# Reshaping an antibody Fv against a Fis-family regulator

The target is a putative Fis-family transcriptional regulator from Amycolatopsis methanolica.

Target sequence: MIEFGRAGPQTLENLSLRVAVASEHGVGDHLVDRILAPLLAQGEFGQELVSSLDAFLAAGMNTAAAAKVLVIHPNTVRYRINQAKHLSGRKLESAQDISEVGWALRRHEWKSRARRLRDSGG

Starting Fv, with heavy-chain (HC) and light-chain (LC) residues numbered sequentially along each chain: VH: QVQLVQSGAEVKKPGSSVKVSCKASGGTFSNSSSSWVRQAPGQGLEWMGGILTYLGLANYAQKFQGRVTITADESTSTAYMELSSLRSEDTAVYYCARRNFFFAPDPNDDDRNPLIWGQGTTVTVSS VL: QSALTQPASVSASPGQSITISCTGTSSDVKQIDPVSWYQQHPGKAPKLLIFDFDQLGSGVSHRFSGSKSGNTASLTISGLQAEDEADYYCSSHTRSGERVFGTGTKVTVL

None of these antibodies has been made or assayed, so all structures and binding effects are predictions.

## The heavy-chain loops

Step 1 makes two changes, HC N31→R and HC D111→L, and predicted affinity is higher. In CDR-H1, HC R31 gives up the asparagine's hydrogen bond to the target's S112 and sits near the like-charged R116, while HC S30 loses its bond to D119. (Residues without HC or LC are the target's.) In CDR-H3, the aspartate had no lasting contact, but HC L111 rests against V71, and HC F102 now reaches V69. Covering these nonpolar side chains plausibly outweighs the polar losses, although the two changes cannot be separated here. This design becomes the incumbent, the best so far and the basis for the next step.

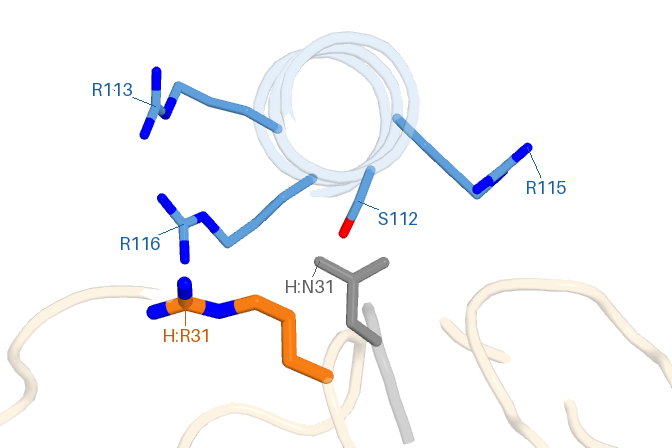
HC N31→R near S112, R115 and R116, with the old side chain in gray, the new one in orange and target residues in blue. These views use one predicted model apiece and draw its polar contacts as dashes; some don't hold up in repeat predictions, and the text doesn't count them.

Step 2 combines HC S33→T with LC R99→Y, and the variant is predicted to bind far worse. HC S33 in CDR-H1 only grazed E44, while LC R99 in CDR-L3 formed a salt bridge with it. The variant cannot be placed reliably, so its contacts are unknown. Tyrosine cannot supply the lost charge, and threonine's extra methyl group may crowd the same glutamate. The incumbent stays.

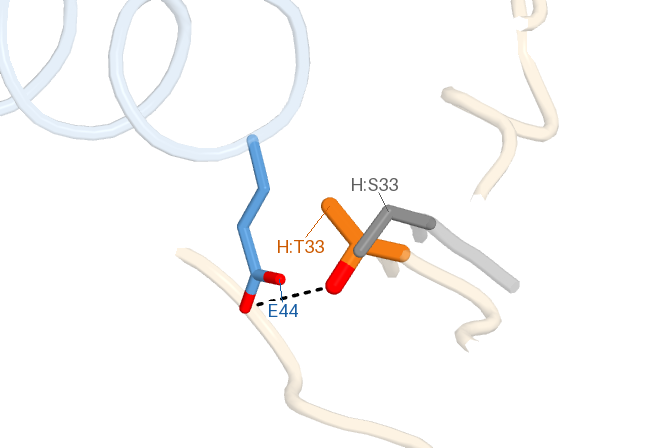
HC S33→T beside E44.

With HC F103→M and LC S96→N, step 3 is predicted to bind more tightly. The CDR-H3 phenylalanine lay against H108 and E109, whereas the methionine lies against D54. A slender, flexible chain may fit this polar surface more easily than a rigid ring. LC position 96, in CDR-L3, just brushes Q42 with either residue, so the contacts offer little explanation there. Both changes enter the incumbent.

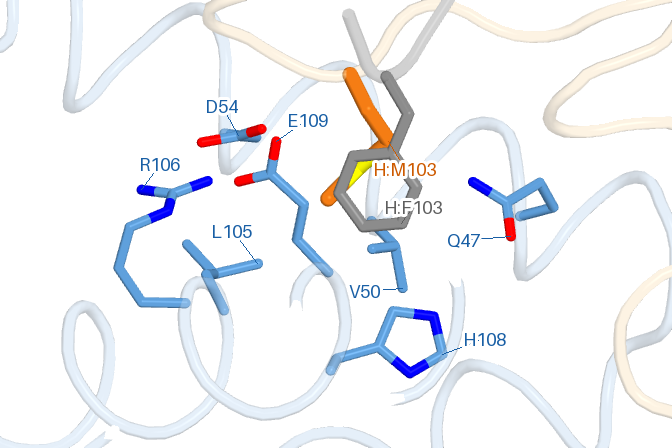
HC F103→M among D54, L105, H108 and E109.

Step 4 tries the reversion HC R31→N together with HC G56→D, and predicted affinity is lower. HC N31 regains its hydrogen bond to S112 and removes the charge near R116, while HC position 56, in CDR-H2, has no lasting contact before or after. HC M103 meets L105 and the HC A104 backbone bonds to R116, but HC L55 leaves H108. These mostly attractive contacts do not explain the decline, and neither change is kept.

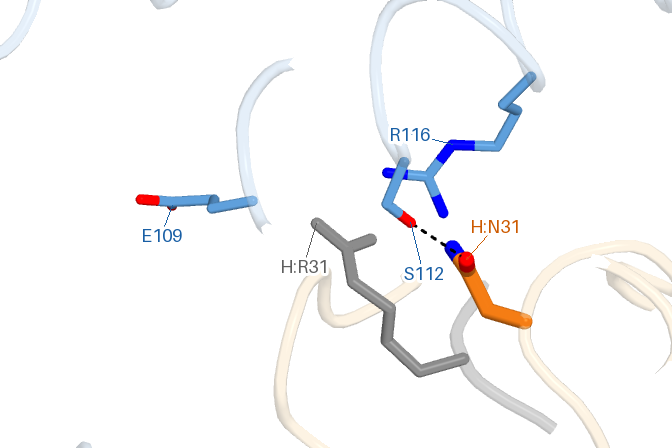
HC R31→N near E109, S112 and R116.

In step 5, HC S30→R and HC Y54→Q give a design predicted to bind much more weakly. HC Y54 in CDR-H2 lay against Q47 and H108, hydrogen-bonded to both, and bonded through its backbone to R115. HC S30 only skimmed R116. No dependable pose emerges for the variant. Glutamine can form hydrogen bonds but lacks the broad ring, and another arginine near R116 may be repelled, so either change could be responsible. Both are dropped.

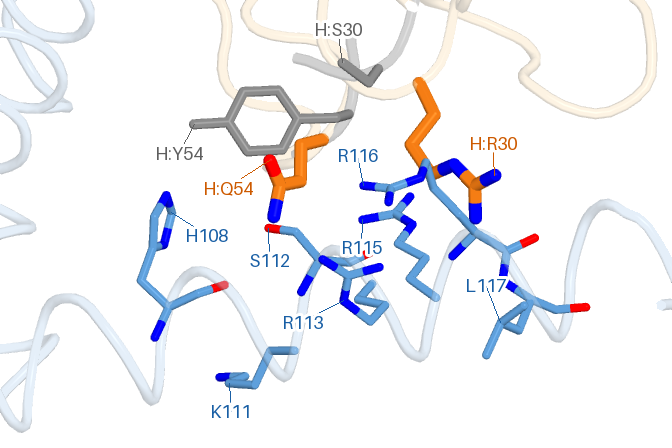
HC Y54→Q and HC S30→R near H108, R115 and R116, with the variant overlaid on the incumbent's pose.

## Around E44, I72 and H73

Step 6 introduces HC S33→L and LC Q55→L, and the Fv is predicted to bind worse. In CDR-L2, a hydrogen bond to H73 gives way to leucine contacts with I72 and H73. HC L33 presses against E44 and Q47, where serine only grazed E44. The whole Fv shifts: HC R31 pairs with E109 but approaches R106, HC L52 leaves G43, and HC Y54 loses Q47. The larger side chain at HC position 33 may be displacing CDR-H2. The incumbent is unchanged.

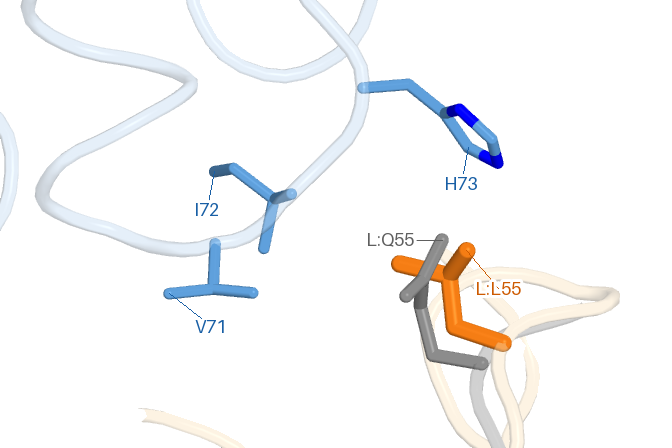
LC Q55→L beside V71, I72 and H73.

Step 7 pairs HC L57→I with LC D52→E, and predicted affinity is far lower. In CDR-H2, isoleucine retains only a trace of the leucine's contact with L40, and HC Y54 no longer lies against Q47. In CDR-L2, LC D52 touched I72 and hydrogen-bonded to T76 and the H73 backbone. The longer glutamate keeps I72 but trades those bonds for a salt bridge to R80. Both changes preserve chemical class, so shape and reach probably matter at one or both sites. The pair is discarded.

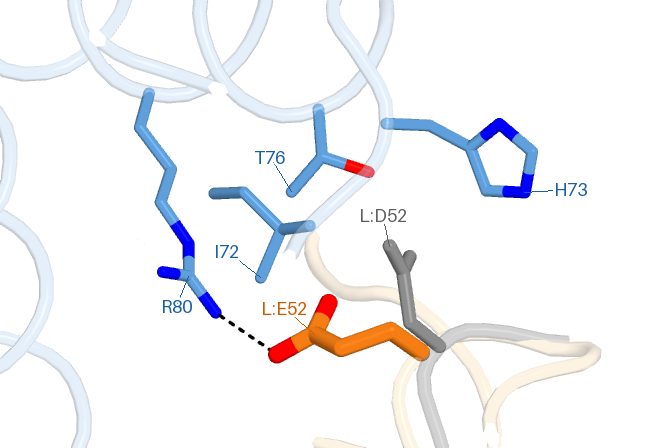
LC D52→E among I72, H73, T76 and R80.

## CDR-H3 and the helix carrying E109

Step 8 makes the single change HC P105→S, which is predicted to bind better. Proline had no lasting contact, whereas serine hydrogen-bonds to E109 and R113. A hydroxyl can both donate and accept, which suits neighboring acidic and basic residues, and removing proline may also relax the loop. Elsewhere, the LC Q31 backbone gains a bond to Y79. The gain belongs to this one change, and HC S105 joins the incumbent.

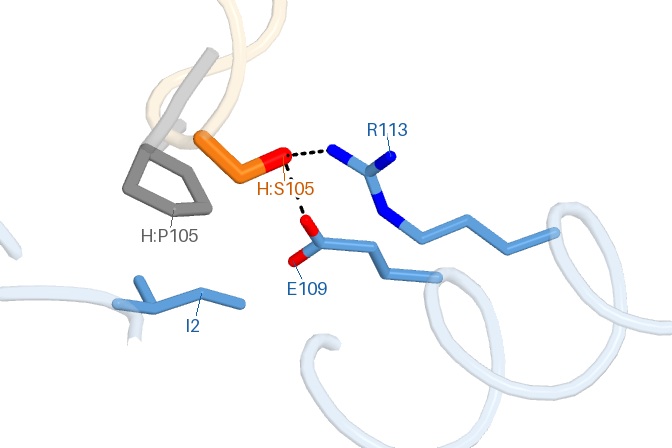
HC P105→S with I2, E109 and R113.

## CDR-L1 and the neighborhood of CDR-H2

For step 9, with HC L52→I and LC P34→V, the prediction is much weaker binding. HC I52 in CDR-H2 touches G43 and Q47, as leucine did, but in CDR-L1 valine loses the proline's contact with T76. HC R31 and HC Y54 ease away from Q47 and LC D33 leaves F45, while HC M103 gains E109. Branching close to the backbone may disturb either loop. The incumbent stands.

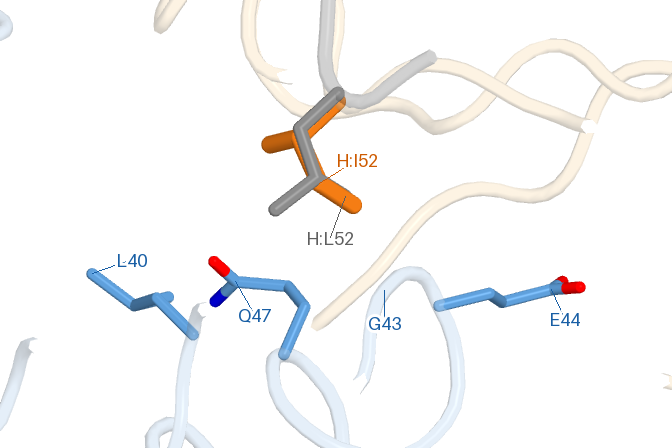
HC L52→I near L40, G43, E44 and Q47.

Step 10 tests LC D33→E alone, and predicted affinity is about the same. The longer CDR-L1 side chain keeps F45 and reaches Y79, touching it and forming a hydrogen bond. However, the LC Q31 backbone loses its own bond to Y79, so the exchange appears roughly even. LC D33 is retained.

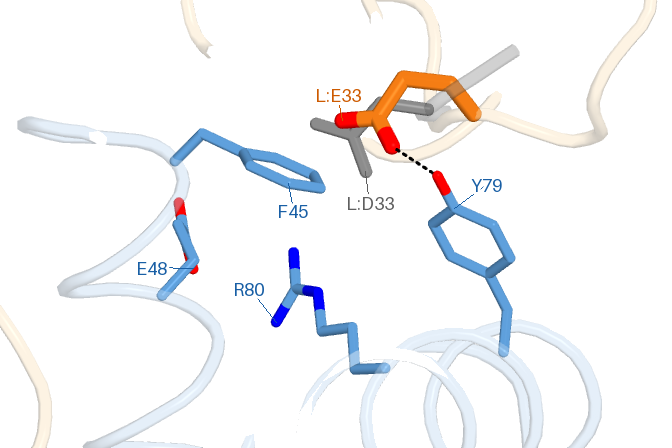
LC D33→E near F45, E48, Y79 and R80.

Step 11 applies HC Y54→K along with LC D33→E, and the result is predicted to bind more weakly. Lysine loses the tyrosine's contacts with Q47, H108 and S112, offering only a backbone bond to R115. LC E33 touches Y79 instead of F45. HC L57 also leaves L40, LC P34 leaves T76, and the LC Q31 bond disappears. Since LC D33→E alone made little difference, the lysine is the likely cause. As step 5 also suggests, this site seems to favor a ring with a hydroxyl over a flexible polar chain. Neither change is adopted.

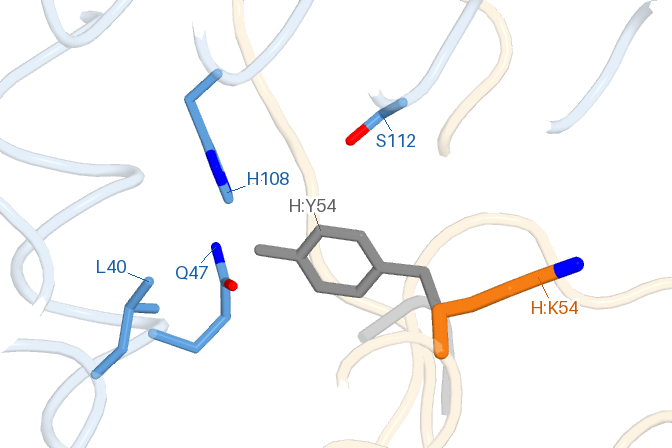
HC Y54→K near L40, Q47, H108 and S112.

Step 12 brings LC P34→D and LC D54→S, leaving predicted affinity essentially unchanged. LC D34 exchanges contact with T76 for a salt bridge to R80, while LC position 54, in CDR-L2, stays clear of the target. LC D33 moves from F45 to Y79, displacing or replacing the LC Q31 contact, and HC R31 and HC M103 pick up S112 and E109, respectively. Aspartate may compensate for the lost proline contact in a way that valine could not. The incumbent remains.

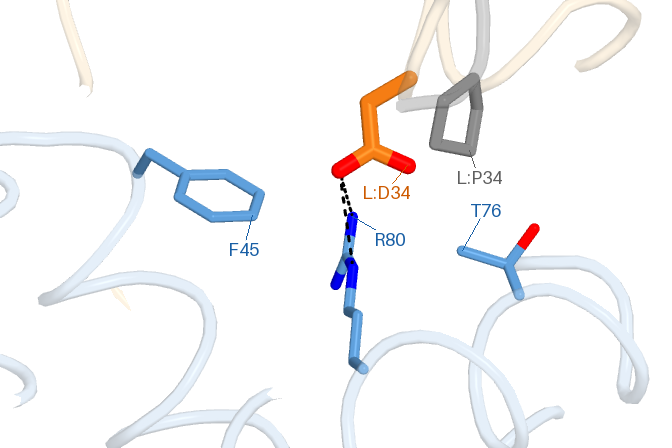
LC P34→D near F45, T76 and R80.

In step 13, HC S33→L is joined by LC N96→L, and the design is predicted to bind far worse. In the current incumbent, HC S33 hydrogen-bonds to E44. Leucine still touches the glutamate but cannot make that bond, and LC L96 loses the faint contact with Q42. The Fv shifts again: HC R31 moves from Q47 to S112, HC M103 meets D54, HC Y54 slips from Q47, and HC L55 leaves H108. Every enlargement of HC S33 has accompanied a predicted loss, suggesting limited room, although none was tested alone. The changes are set aside.

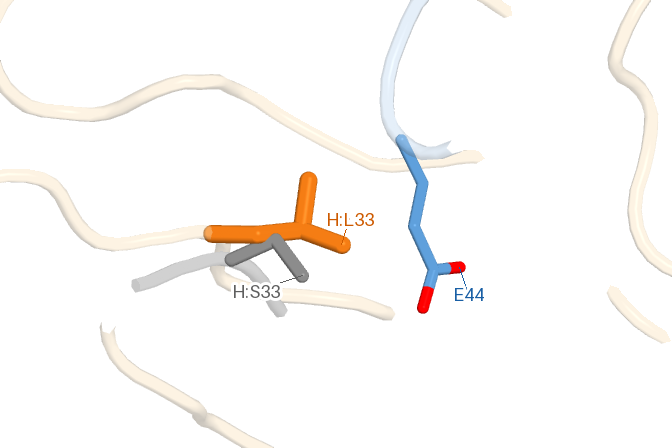
HC S33→L beside E44.

Step 14 makes HC G56→D by itself, and the variant is predicted to bind about as well as the incumbent. Neither residue has a lasting target contact, while LC D33 gains Y79 and LC Q31 loses it. This points to HC R31→N as the source of the decline in step 4, though the background now includes HC S105. HC G56 stays.

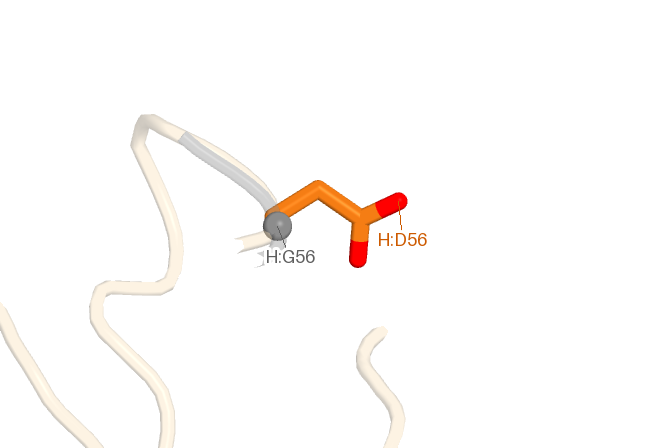
HC G56→D, with no target residue close enough to be drawn.

## The interface as a whole

The best design is the incumbent from step 8, carrying HC N31→R, F103→M, P105→S and D111→L, plus LC S96→N. It has a confidently modelled interface and is predicted to bind far more tightly than the starting Fv.

Final sequence: VH: QVQLVQSGAEVKKPGSSVKVSCKASGGTFSRSSSSWVRQAPGQGLEWMGGILTYLGLANYAQKFQGRVTITADESTSTAYMELSSLRSEDTAVYYCARRNFFMASDPNDDLRNPLIWGQGTTVTVSS VL: QSALTQPASVSASPGQSITISCTGTSSDVKQIDPVSWYQQHPGKAPKLLIFDFDQLGSGVSHRFSGSKSGNTASLTISGLQAEDEADYYCSSHTRNGERVFGTGTKVTVL

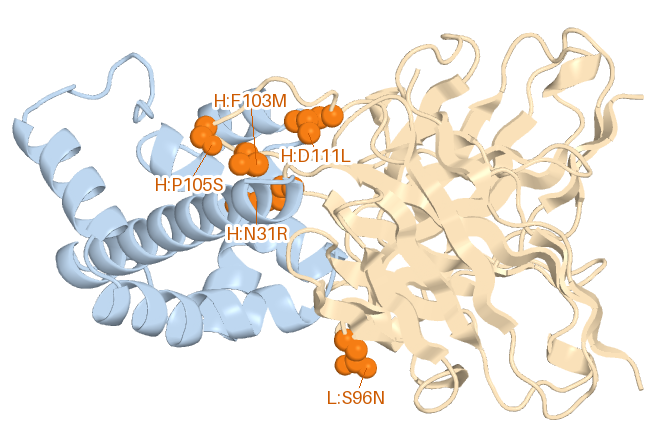
The final complex, with the target in pale blue, the Fv in pale orange and side chains that differ from the start as orange spheres.

The predictions favor nonpolar side chains at two sites. HC L52, L55 and L57 cover the surface around L40 and G43, while HC F102 and L111 cover V69 and L70, with HC R112 and LC F51 against V71. Between these sites, HC F101 lies along E44, Q47 and E48, and HC R99 supplies a positive charge for E48.

The polar sites appear to need particular shapes: tyrosine at HC 54 spanning Q47 and H108, a small hydroxyl at HC 33 for E44 and at HC 105 for E109 and R113, and a short aspartate at LC 52 for H73 and T76. Arginine seems preferable to asparagine at HC 31, where it finally rests against Q47. Glutamate at LC 33, and aspartate at LC 34 or HC 56, are tolerated without predicted gain.

The predictions argue against replacing HC Y54 with a flexible polar chain. With less certainty, because the changes came in pairs, they also disfavor enlarging HC S33, lengthening LC D52, removing the charge of LC R99, and placing isoleucine at HC 52 or 57 or valine at LC 34.